# Side-chain swaps in a nanobody against a Catenibacterium SIS domain

The target is a SIS domain-containing protein from Catenibacterium.

Target sequence: MEHIKSNDYLDRLKKAADLIKGADSFQILGLGVCRDIAKYTARRFCRAGFYCYGIDDVNYPILEVPEGTHSVILIIYNDFYQKVIFDQINRYKSKNYTIIMISLAHIGKFSQLCDLTIYASNGIMKVGQVESGVPMLYTLEKLTDEVIK

Starting nanobody, numbered sequentially along the chain: EVQLLESGGGLVQPGGSLRLSCAASGRTSSLLSMGWFRQAPGKGREFVATIKLYSDSTYYGDSVKGRFTISRDNSKNTAYLQMNSLRAEDTAVYYCAAPRYPSTPIDSEEGYHYWGQGTQVTVSS

Computed backbone of the complex, before any changes:
């Protein structure tokens, strides 16, 4: 199991940032608790002058961009809503989006569908009996810093 | 614009091993996968293997599955093809390839835009 603070983790974050900086369209998707994290992150990007659409409704049509543009979707995943996440990945792949996933959980079959994967932690961190969003927030803030710098 | 440069080809006896390297240069910031095709004399290009550099997925053609292993070193923008248990039928020019777009067919040459010049692998007793 790769260590989350390894050179591989940092290299993947830098690659993700390069893809986002080169994108003509950048969106972020999370479900459940990850929805709130995704919207918070999208707002942080926008406040820094880097437009990011935080997806509210998975049933809305995917935003079309002109031919020859580069589109990126960042999916943040915590082992919940697997069916919906799977369906959304396939919808975005059909539109030639680059698929980046940051996960609190083992990605499994999603690795075949994603272009870039990053584990936010080596395991589930808990505060009391409740799963923590801190590892995901930490990773997203490091990613934001790489994009902005 | 991505440039691909293969190395590591040569002459080997049946049952032997070779390791091919493909170094990528140029605009590699959008590079997300690298693969190998091969072309024997008088034949079309055959899919050998592809790796998604940042999701760790690997794909192999049926004729090489179990004998060949594709890997990568992202710090060097390089993919490797370890070829074990080589057979006379593996004799071919091996081409490194990379797609321009992320949703490219992985086992068809139509999905690959950037190509190296090729390196000769000859398996002969």
């Amino acid at each position: 199991m790769e260590h989350i603070k390894s050179n591989d983790y940092l290299d993947r974050l830098k690659k993700a940032a390069d893809l986002i900086k080169g994108a003509d369209s950048f969106q972020i998707l999370g479900l459940g608790v990850c929805r709130d994290i995704a919207k918070y992150t999208a707002r942080r990007f926008c406040r820094a002058g880097f437009y990011c659409y935080g997806i509210d409704d998975v049933n809305y049509p995917i935003l079309e961009v002109p031919e020859g543009t580069h589109s990126v979707i960042l999916i943040i995943y915590n082992d919940f809503y697997q069916k919906v996440i799977f369906d959304q990945i396939n919808r975005y792949k059909s539109k030639n989006y680059t698929i980046i996933m940051i996960s609190l959980a083992h990605i499994g079959k999603f690795s075949q569908l994603c272009d870039l994967t990053i584990y936010a932690s080596n395991g589930i961190m808990k505060v009391g009996q409740v799963e923590s969003g801190v590892p995901m927030l930490y990773t997203l803030e490091k990613l934001t810093d790489e994009v902005i710098k | 614009e991505v440039q691909l440069l293969e190395s590591g080809g040569g002459l080997v006896q049946p049952g032997g091993s070779l390791r091919l390297s493909c170094a990528a240069s140029g605009r590699t910031s959008s590079l997300l996968s690298m693969g190998w095709f091969r072309q024997a004399p008088g034949k079309g290009r055959e899919f050998v293997a592809t790796i998604k550099l940042y999701s760790d997925s690997t794909y192999y053609g049926d004729s090489v599955k179990g004998r060949f292993t594709i890997s990568r070193d992202n710090s060097k923008n390089t993919a490797y093809l370890q070829m074990n248990s080589l057979r006379a039928e593996d004799t071919a020019v091996y081409y490194c390839a990379a797609p321009r777009y992320p949703s490219t067919p992985i086992d068809s040459e139509e999905g690959y835009h950037y190509w190296g010049q090729g390196t000769q692998v000859t398996v002969s007793s």

All structures and binding effects described here are predicted, not measured.

## Leu32Asn and Ser103Ile

What happens when the nanobody takes Leu32Asn in CDR1 and Ser103Ile in CDR3?

The pair is predicted to weaken binding greatly, and the starting design remains the running best. The binder's Leu32 rests against target Leu19 and Asp115, while its Ser103 hydrogen-bonds to the backbone of target Lys93. The variant cannot be placed reliably, perhaps because asparagine is too polar for the first site or because isoleucine lacks a hydroxyl for the second.

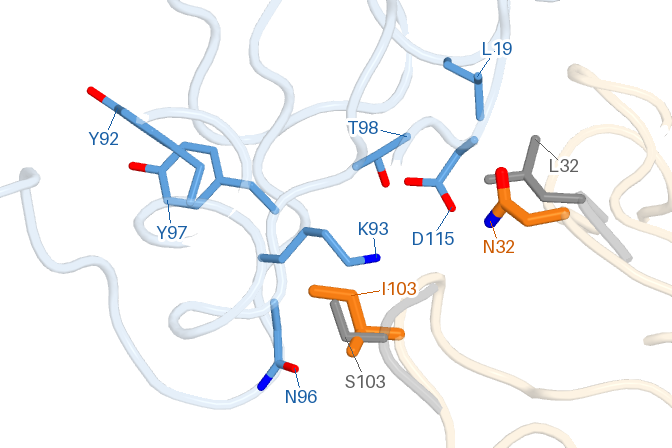
Leu32Asn and Ser103Ile are overlaid on the earlier pose near target Leu19, Lys93 and Asp115, with old side chains gray, new ones orange and target residues blue. Here and below, any dashes link polar atoms that lie close in one sampled model; the text goes by what most predictions agree on, which may be fewer bonds.

## Leu31Asp and Leu32Val

How do the neighboring CDR1 swaps Leu31Asp and Leu32Val fare?

They are strongly disfavored by the calculation and are dropped. The binder's Leu31 bonds to target Lys15 through its backbone, which aspartate could also do in principle. Valine is hydrophobic but shorter than leucine and may not reach target Leu19. With no dependable model of the complex, neither swap can be singled out.

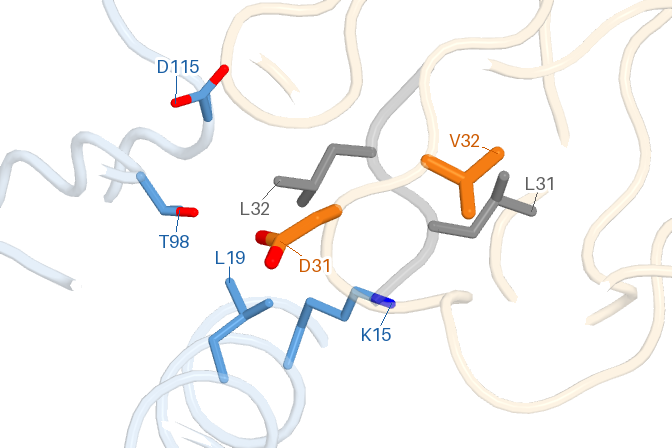
Leu31Asp and Leu32Val are overlaid on the earlier pose beside target Lys15, Leu19 and Asp115.

## Tyr59Trp

What does a larger aromatic ring, Tyr59Trp, do in CDR2?

The modelled interaction gets stronger, and this variant becomes the running best. Tyrosine hydrogen-bonds to the backbone of target Gln112, whereas tryptophan lies against that residue. The binder's Lys52 also gains a hydrogen bond to the backbone of target Cys114. The broader ring and this new bond plausibly outweigh the lost hydroxyl.

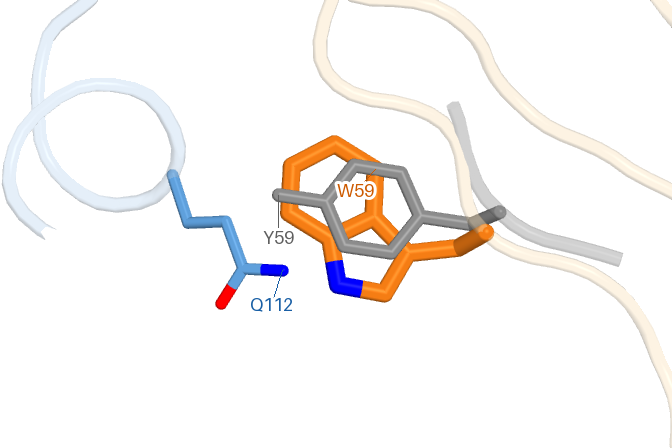
Tyr59Trp is shown with target Gln112.

## Tyr54Leu and Tyr101Val

With Trp59 in place, what follows from Tyr54Leu in CDR2 and Tyr101Val in CDR3?

This round is computed to be highly unfavorable, so both tyrosines stay. The binder's Tyr54 nestles against target Lys15 and Leu116, and its backbone bonds to target Arg12 and Thr117. Its Tyr101 has no consistent partner. Losing the ring at 54 is therefore the likelier cause, though the variant's position on the target is uncertain.

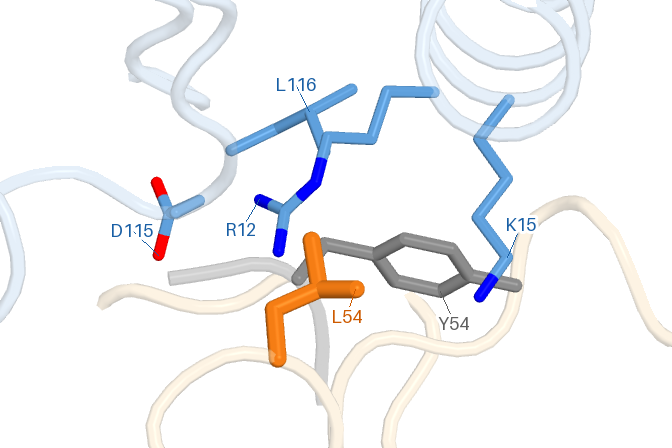
Tyr54Leu appears among target Arg12, Lys15, Asp115 and Leu116.

## Leu32Asn and Lys52Arg

What if Leu32Asn is paired with Lys52Arg in CDR2?

The combination is predicted to be very harmful and is set aside. The binder's Lys52 forms a salt bridge with target Asp115 and bonds to the target backbone at Gln112 and Cys114. Arginine keeps the charge, but its wider tip may not fit. No trustworthy arrangement emerges, and losing leucine's contact with target Leu19 could equally be responsible.

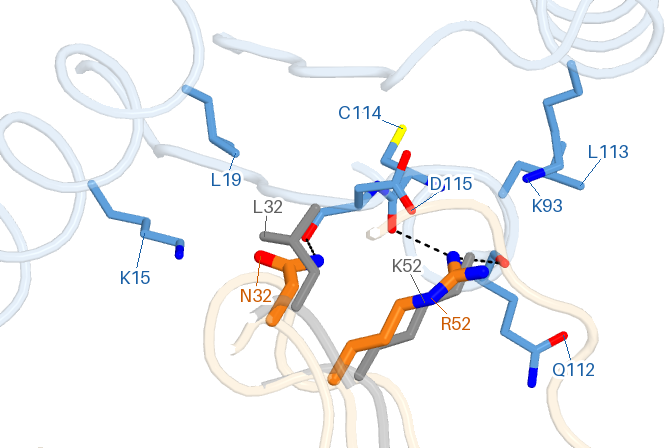
Leu32Asn and Lys52Arg are shown with target Leu19, Lys93, Gln112, Cys114 and Asp115.

## Arg27Thr

Does removing a positive charge from CDR1 with Arg27Thr matter?

The swap is predicted to be harmless, with no clear gain, and the running best keeps arginine. Neither residue holds a lasting contact with the target, which probably explains why charge and length make so little difference here.

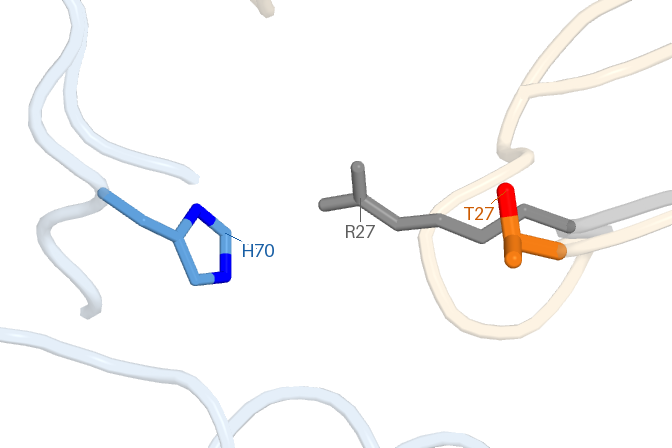
Arg27Thr is shown with target His70.

## Pro102His

How does the design respond to Pro102His in CDR3?

The modelled interaction stays about as strong, and the swap is not kept. Proline touches target Thr98, while histidine spreads across target Asn96, Tyr97 and Thr98 and bonds to the Asn96 backbone. The binder's Tyr101 also reaches target His70, but its Ser103 loses contact with target Asn96. The contacts alone do not explain why the wider footprint brings no benefit.

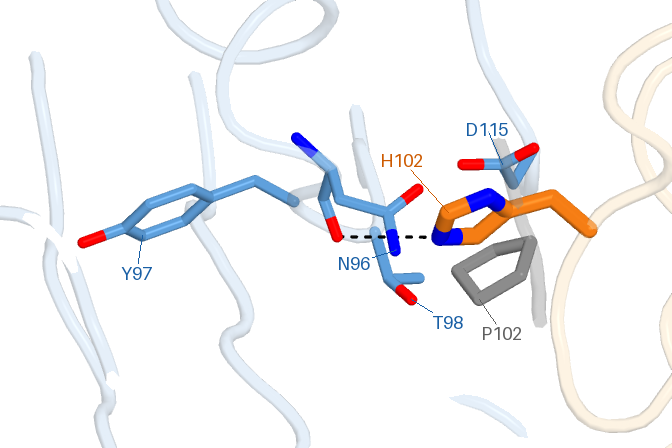
Pro102His appears beside target Asn96, Tyr97, Thr98 and Asp115.

## Ser55Gly

What comes of removing a small CDR2 side chain with Ser55Gly?

Binding is predicted to weaken sharply, so serine stays. Its hydroxyl bonds to the target backbone at Ser111 and Cys114, residues that glycine only grazes. The binder's Lys52 also loses its bonds to the target backbone, and its Asp56 loses a salt bridge to target Arg12. New contacts from binder Tyr54, Tyr101 and Pro102 do not compensate. This suggests that serine steadies the loop's wider polar network, which a flexible glycine cannot do.

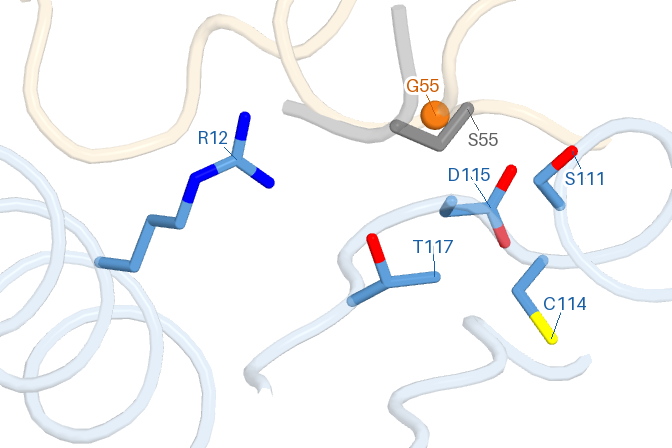
Ser55Gly is shown with target Arg12, Ser111, Cys114 and Asp115.

## Ser29Leu and Tyr54Ser

Where do Ser29Leu in CDR1 and Tyr54Ser in CDR2 lead?

The calculation heavily disfavors them, and neither is carried forward. The binder's Ser29 bonds to target Lys15 through its backbone, which leucine could preserve. Serine at 54, however, has no ring to cover target Lys15 and Leu116. That loss may be why the variant finds no convincing place on the target.

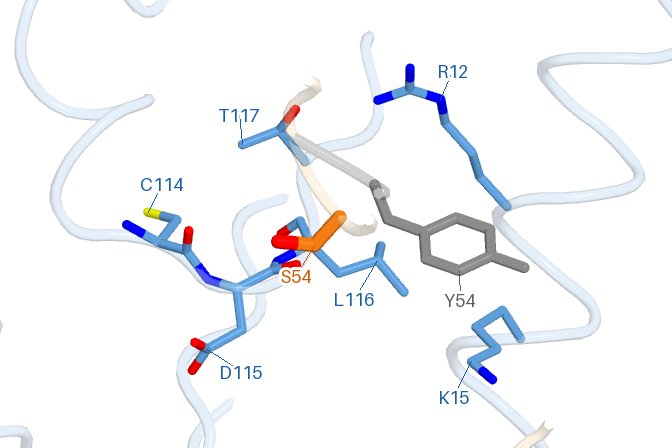
Tyr54Ser is overlaid on the earlier pose among target Arg12, Lys15, Leu116 and Thr117.

## Asp56Glu and Ser57Leu

What is the effect of lengthening adjacent CDR2 side chains with Asp56Glu and Ser57Leu?

The modelled interaction gets much weaker, leaving the running best unchanged. Glutamate carries the same charge as aspartate yet loses the salt bridge to target Arg12. Leucine still touches target Gln112 but gives up serine's hydrogen bonds to target Ser111 and Gln112. The binder's Lys52 and Ser55 lose bonds to the target backbone too, so this stretch seems to depend on short, precisely placed polar groups.

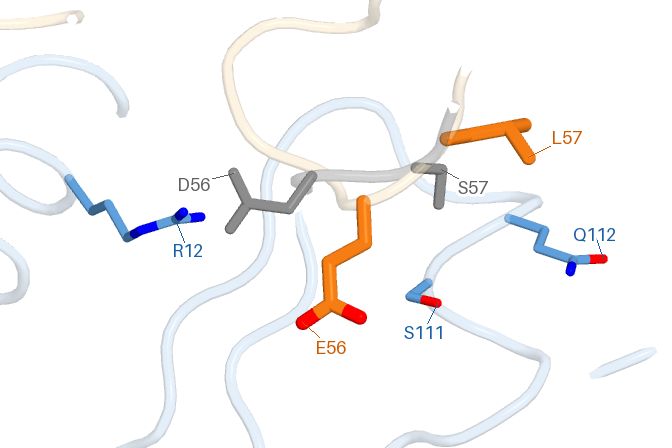
Asp56Glu and Ser57Leu appear with target Arg12, Ser111 and Gln112.

## Ser55Leu

How does a hydrophobic side chain, introduced by Ser55Leu, compare with serine?

It is computed to be very unfavorable and is discarded. Leucine cannot reproduce the hydroxyl's bonds to target Ser111 and Cys114, and the complex can no longer be modelled with confidence. Since glycine also does badly, the site probably needs hydrogen bonding, and leucine may add crowding.

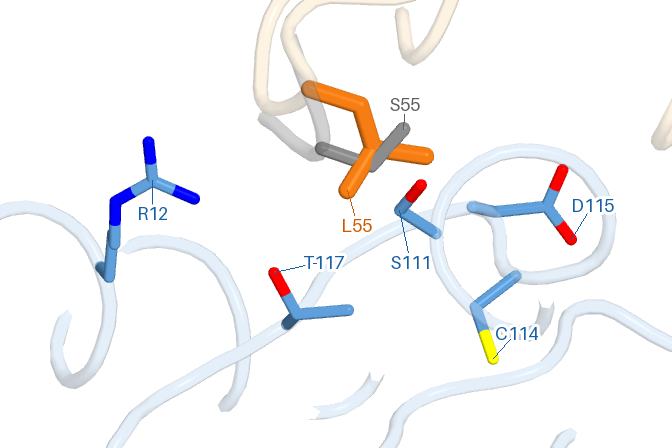
Ser55Leu is shown among target Ser111, Cys114, Asp115 and Thr117.

## Leu32Asp and Ser57Thr

What do Leu32Asp in CDR1 and Ser57Thr in CDR2 do together?

They are predicted to be severely harmful, and the running best stands. Aspartate would put a negative charge where leucine meets target Leu19 and the acidic Asp115. Threonine keeps a hydroxyl for target Ser111 and Gln112, although its methyl group might crowd them. Both explanations are tentative because no reliable bound structure emerges.

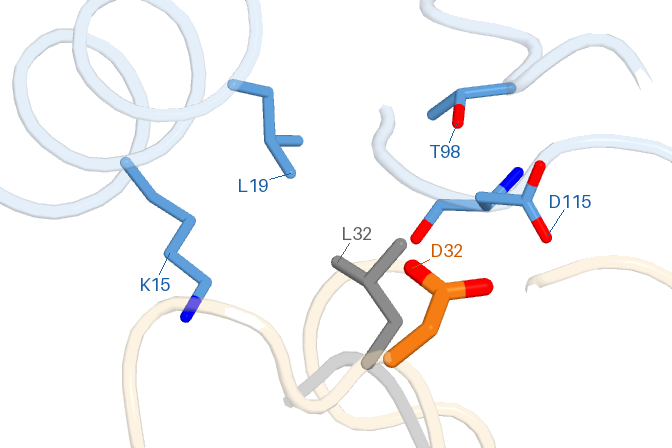
Leu32Asp is overlaid on the earlier pose near target Lys15, Leu19 and Asp115.

## Ser29Leu and Tyr54Trp

What happens when Ser29Leu comes with Tyr54Trp?

The pair is predicted to strengthen binding, and both swaps join the running best. Tryptophan keeps tyrosine's contacts and backbone bonds while also leaning against target Asp11 and Arg12. Leucine retains the backbone bond to target Lys15 and adds contact with target Asp18, although binder Thr28 and Leu31 lose their bonds to that lysine.

Fuller coverage of this target helix may explain the gain, which cannot be divided between the swaps. Still, the earlier Ser29Leu variant differs only in having serine at 54, so the calculation clearly prefers tryptophan to serine there.

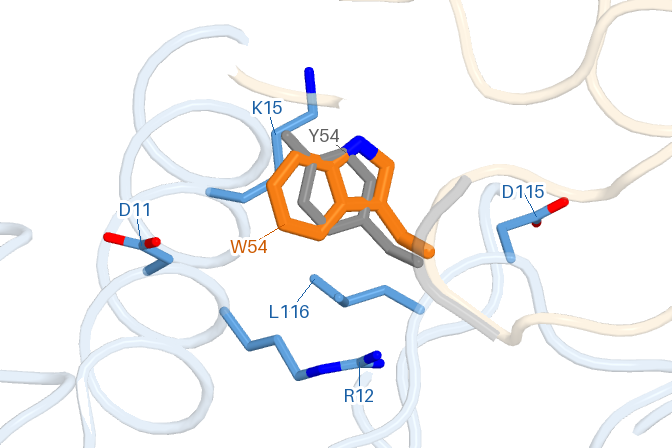
Tyr54Trp appears with target Asp11, Arg12, Lys15 and Leu116.

## Ser55Tyr and Ser57Tyr

How do further aromatic rings in CDR2, Ser55Tyr and Ser57Tyr, fare?

The modelled interaction becomes far weaker, so both serines remain. Between them, the serines bond to the target backbone at Ser111, Gln112 and Cys114. Tyrosine also has a hydroxyl, but carries it at the end of a bulky ring, probably too far out for these bonds. The variant has no well-defined binding position.

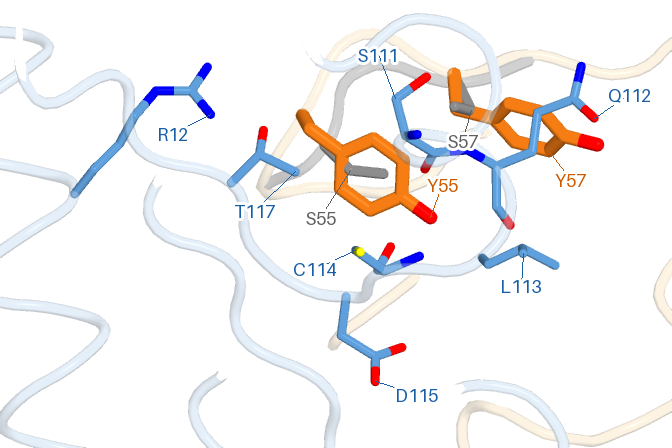
Ser55Tyr and Ser57Tyr are overlaid on the earlier pose beside target Ser111, Gln112 and Cys114.

## Leu31Ile and Pro102Ser

What results from Leu31Ile in CDR1 with Pro102Ser in CDR3?

This round is favored by the calculation and gives a new running best. Isoleucine, like leucine before it, only brushes target Lys15. Serine trades proline's contact with target Thr98 for a hydrogen bond to target Asp115. The binder's Tyr101 settles against target Leu19 and His70, while its Ser103 lets go of target Lys93 and Asn96. A hydroxyl suits the acidic partner, and removing proline may let the loop shift, but neither swap is tested alone.

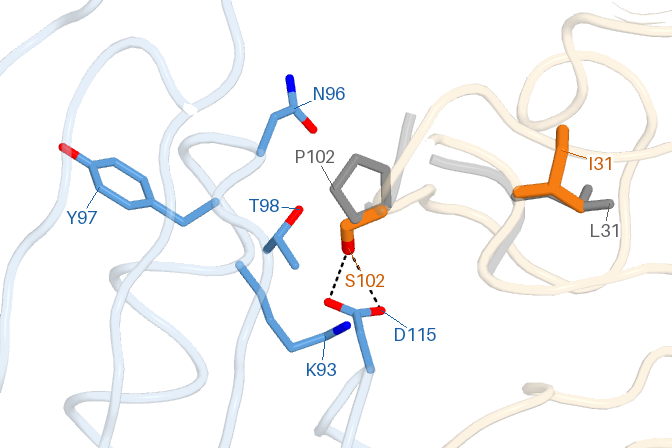
Leu31Ile and Pro102Ser are shown with target Lys93, Asn96, Thr98 and Asp115.

## Ser29Leu, Leu31Ile, Tyr54Trp, Tyr59Trp and Pro102Ser together

The best design overall carries these five swaps. It is predicted to bind much more strongly than the starting nanobody, and its interface is modelled with confidence.

Final sequence: EVQLLESGGGLVQPGGSLRLSCAASGRTLSILSMGWFRQAPGKGREFVATIKLWSDSTWYGDSVKGRFTISRDNSKNTAYLQMNSLRAEDTAVYYCAAPRYSSTPIDSEEGYHYWGQGTQVTVSS

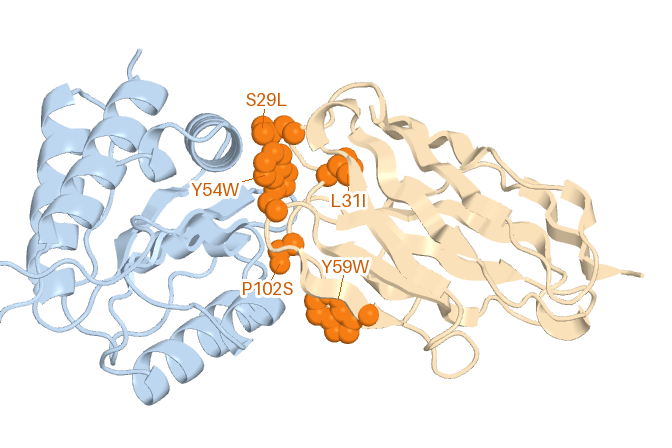
The whole final complex shows the target in pale blue, the binder in pale orange and the changed side chains as orange spheres.

## What does this target want from a binder?

The predictions favor a polar CDR2 core. Binder Lys52, Ser55 and Ser57 bond to the target backbone between Ser111 and Cys114, while binder Lys52 and Asp56 pair with target Asp115 and Arg12, respectively. The evidence is cleanest for the binder's Ser55, which is changed on its own.

Around that core, they favor large aromatic rings at binder positions 54 and 59 and leucine at 32. Leucine at 29 and serine at 102 also appear suitable, though each arrives with another swap.

The calculations argue against bulk at binder positions 55 and 57, glycine at 55, a longer acid at 56, loss of the ring at 54, and shorter or polar residues at 32. Except at 55, these warnings rest on paired swaps.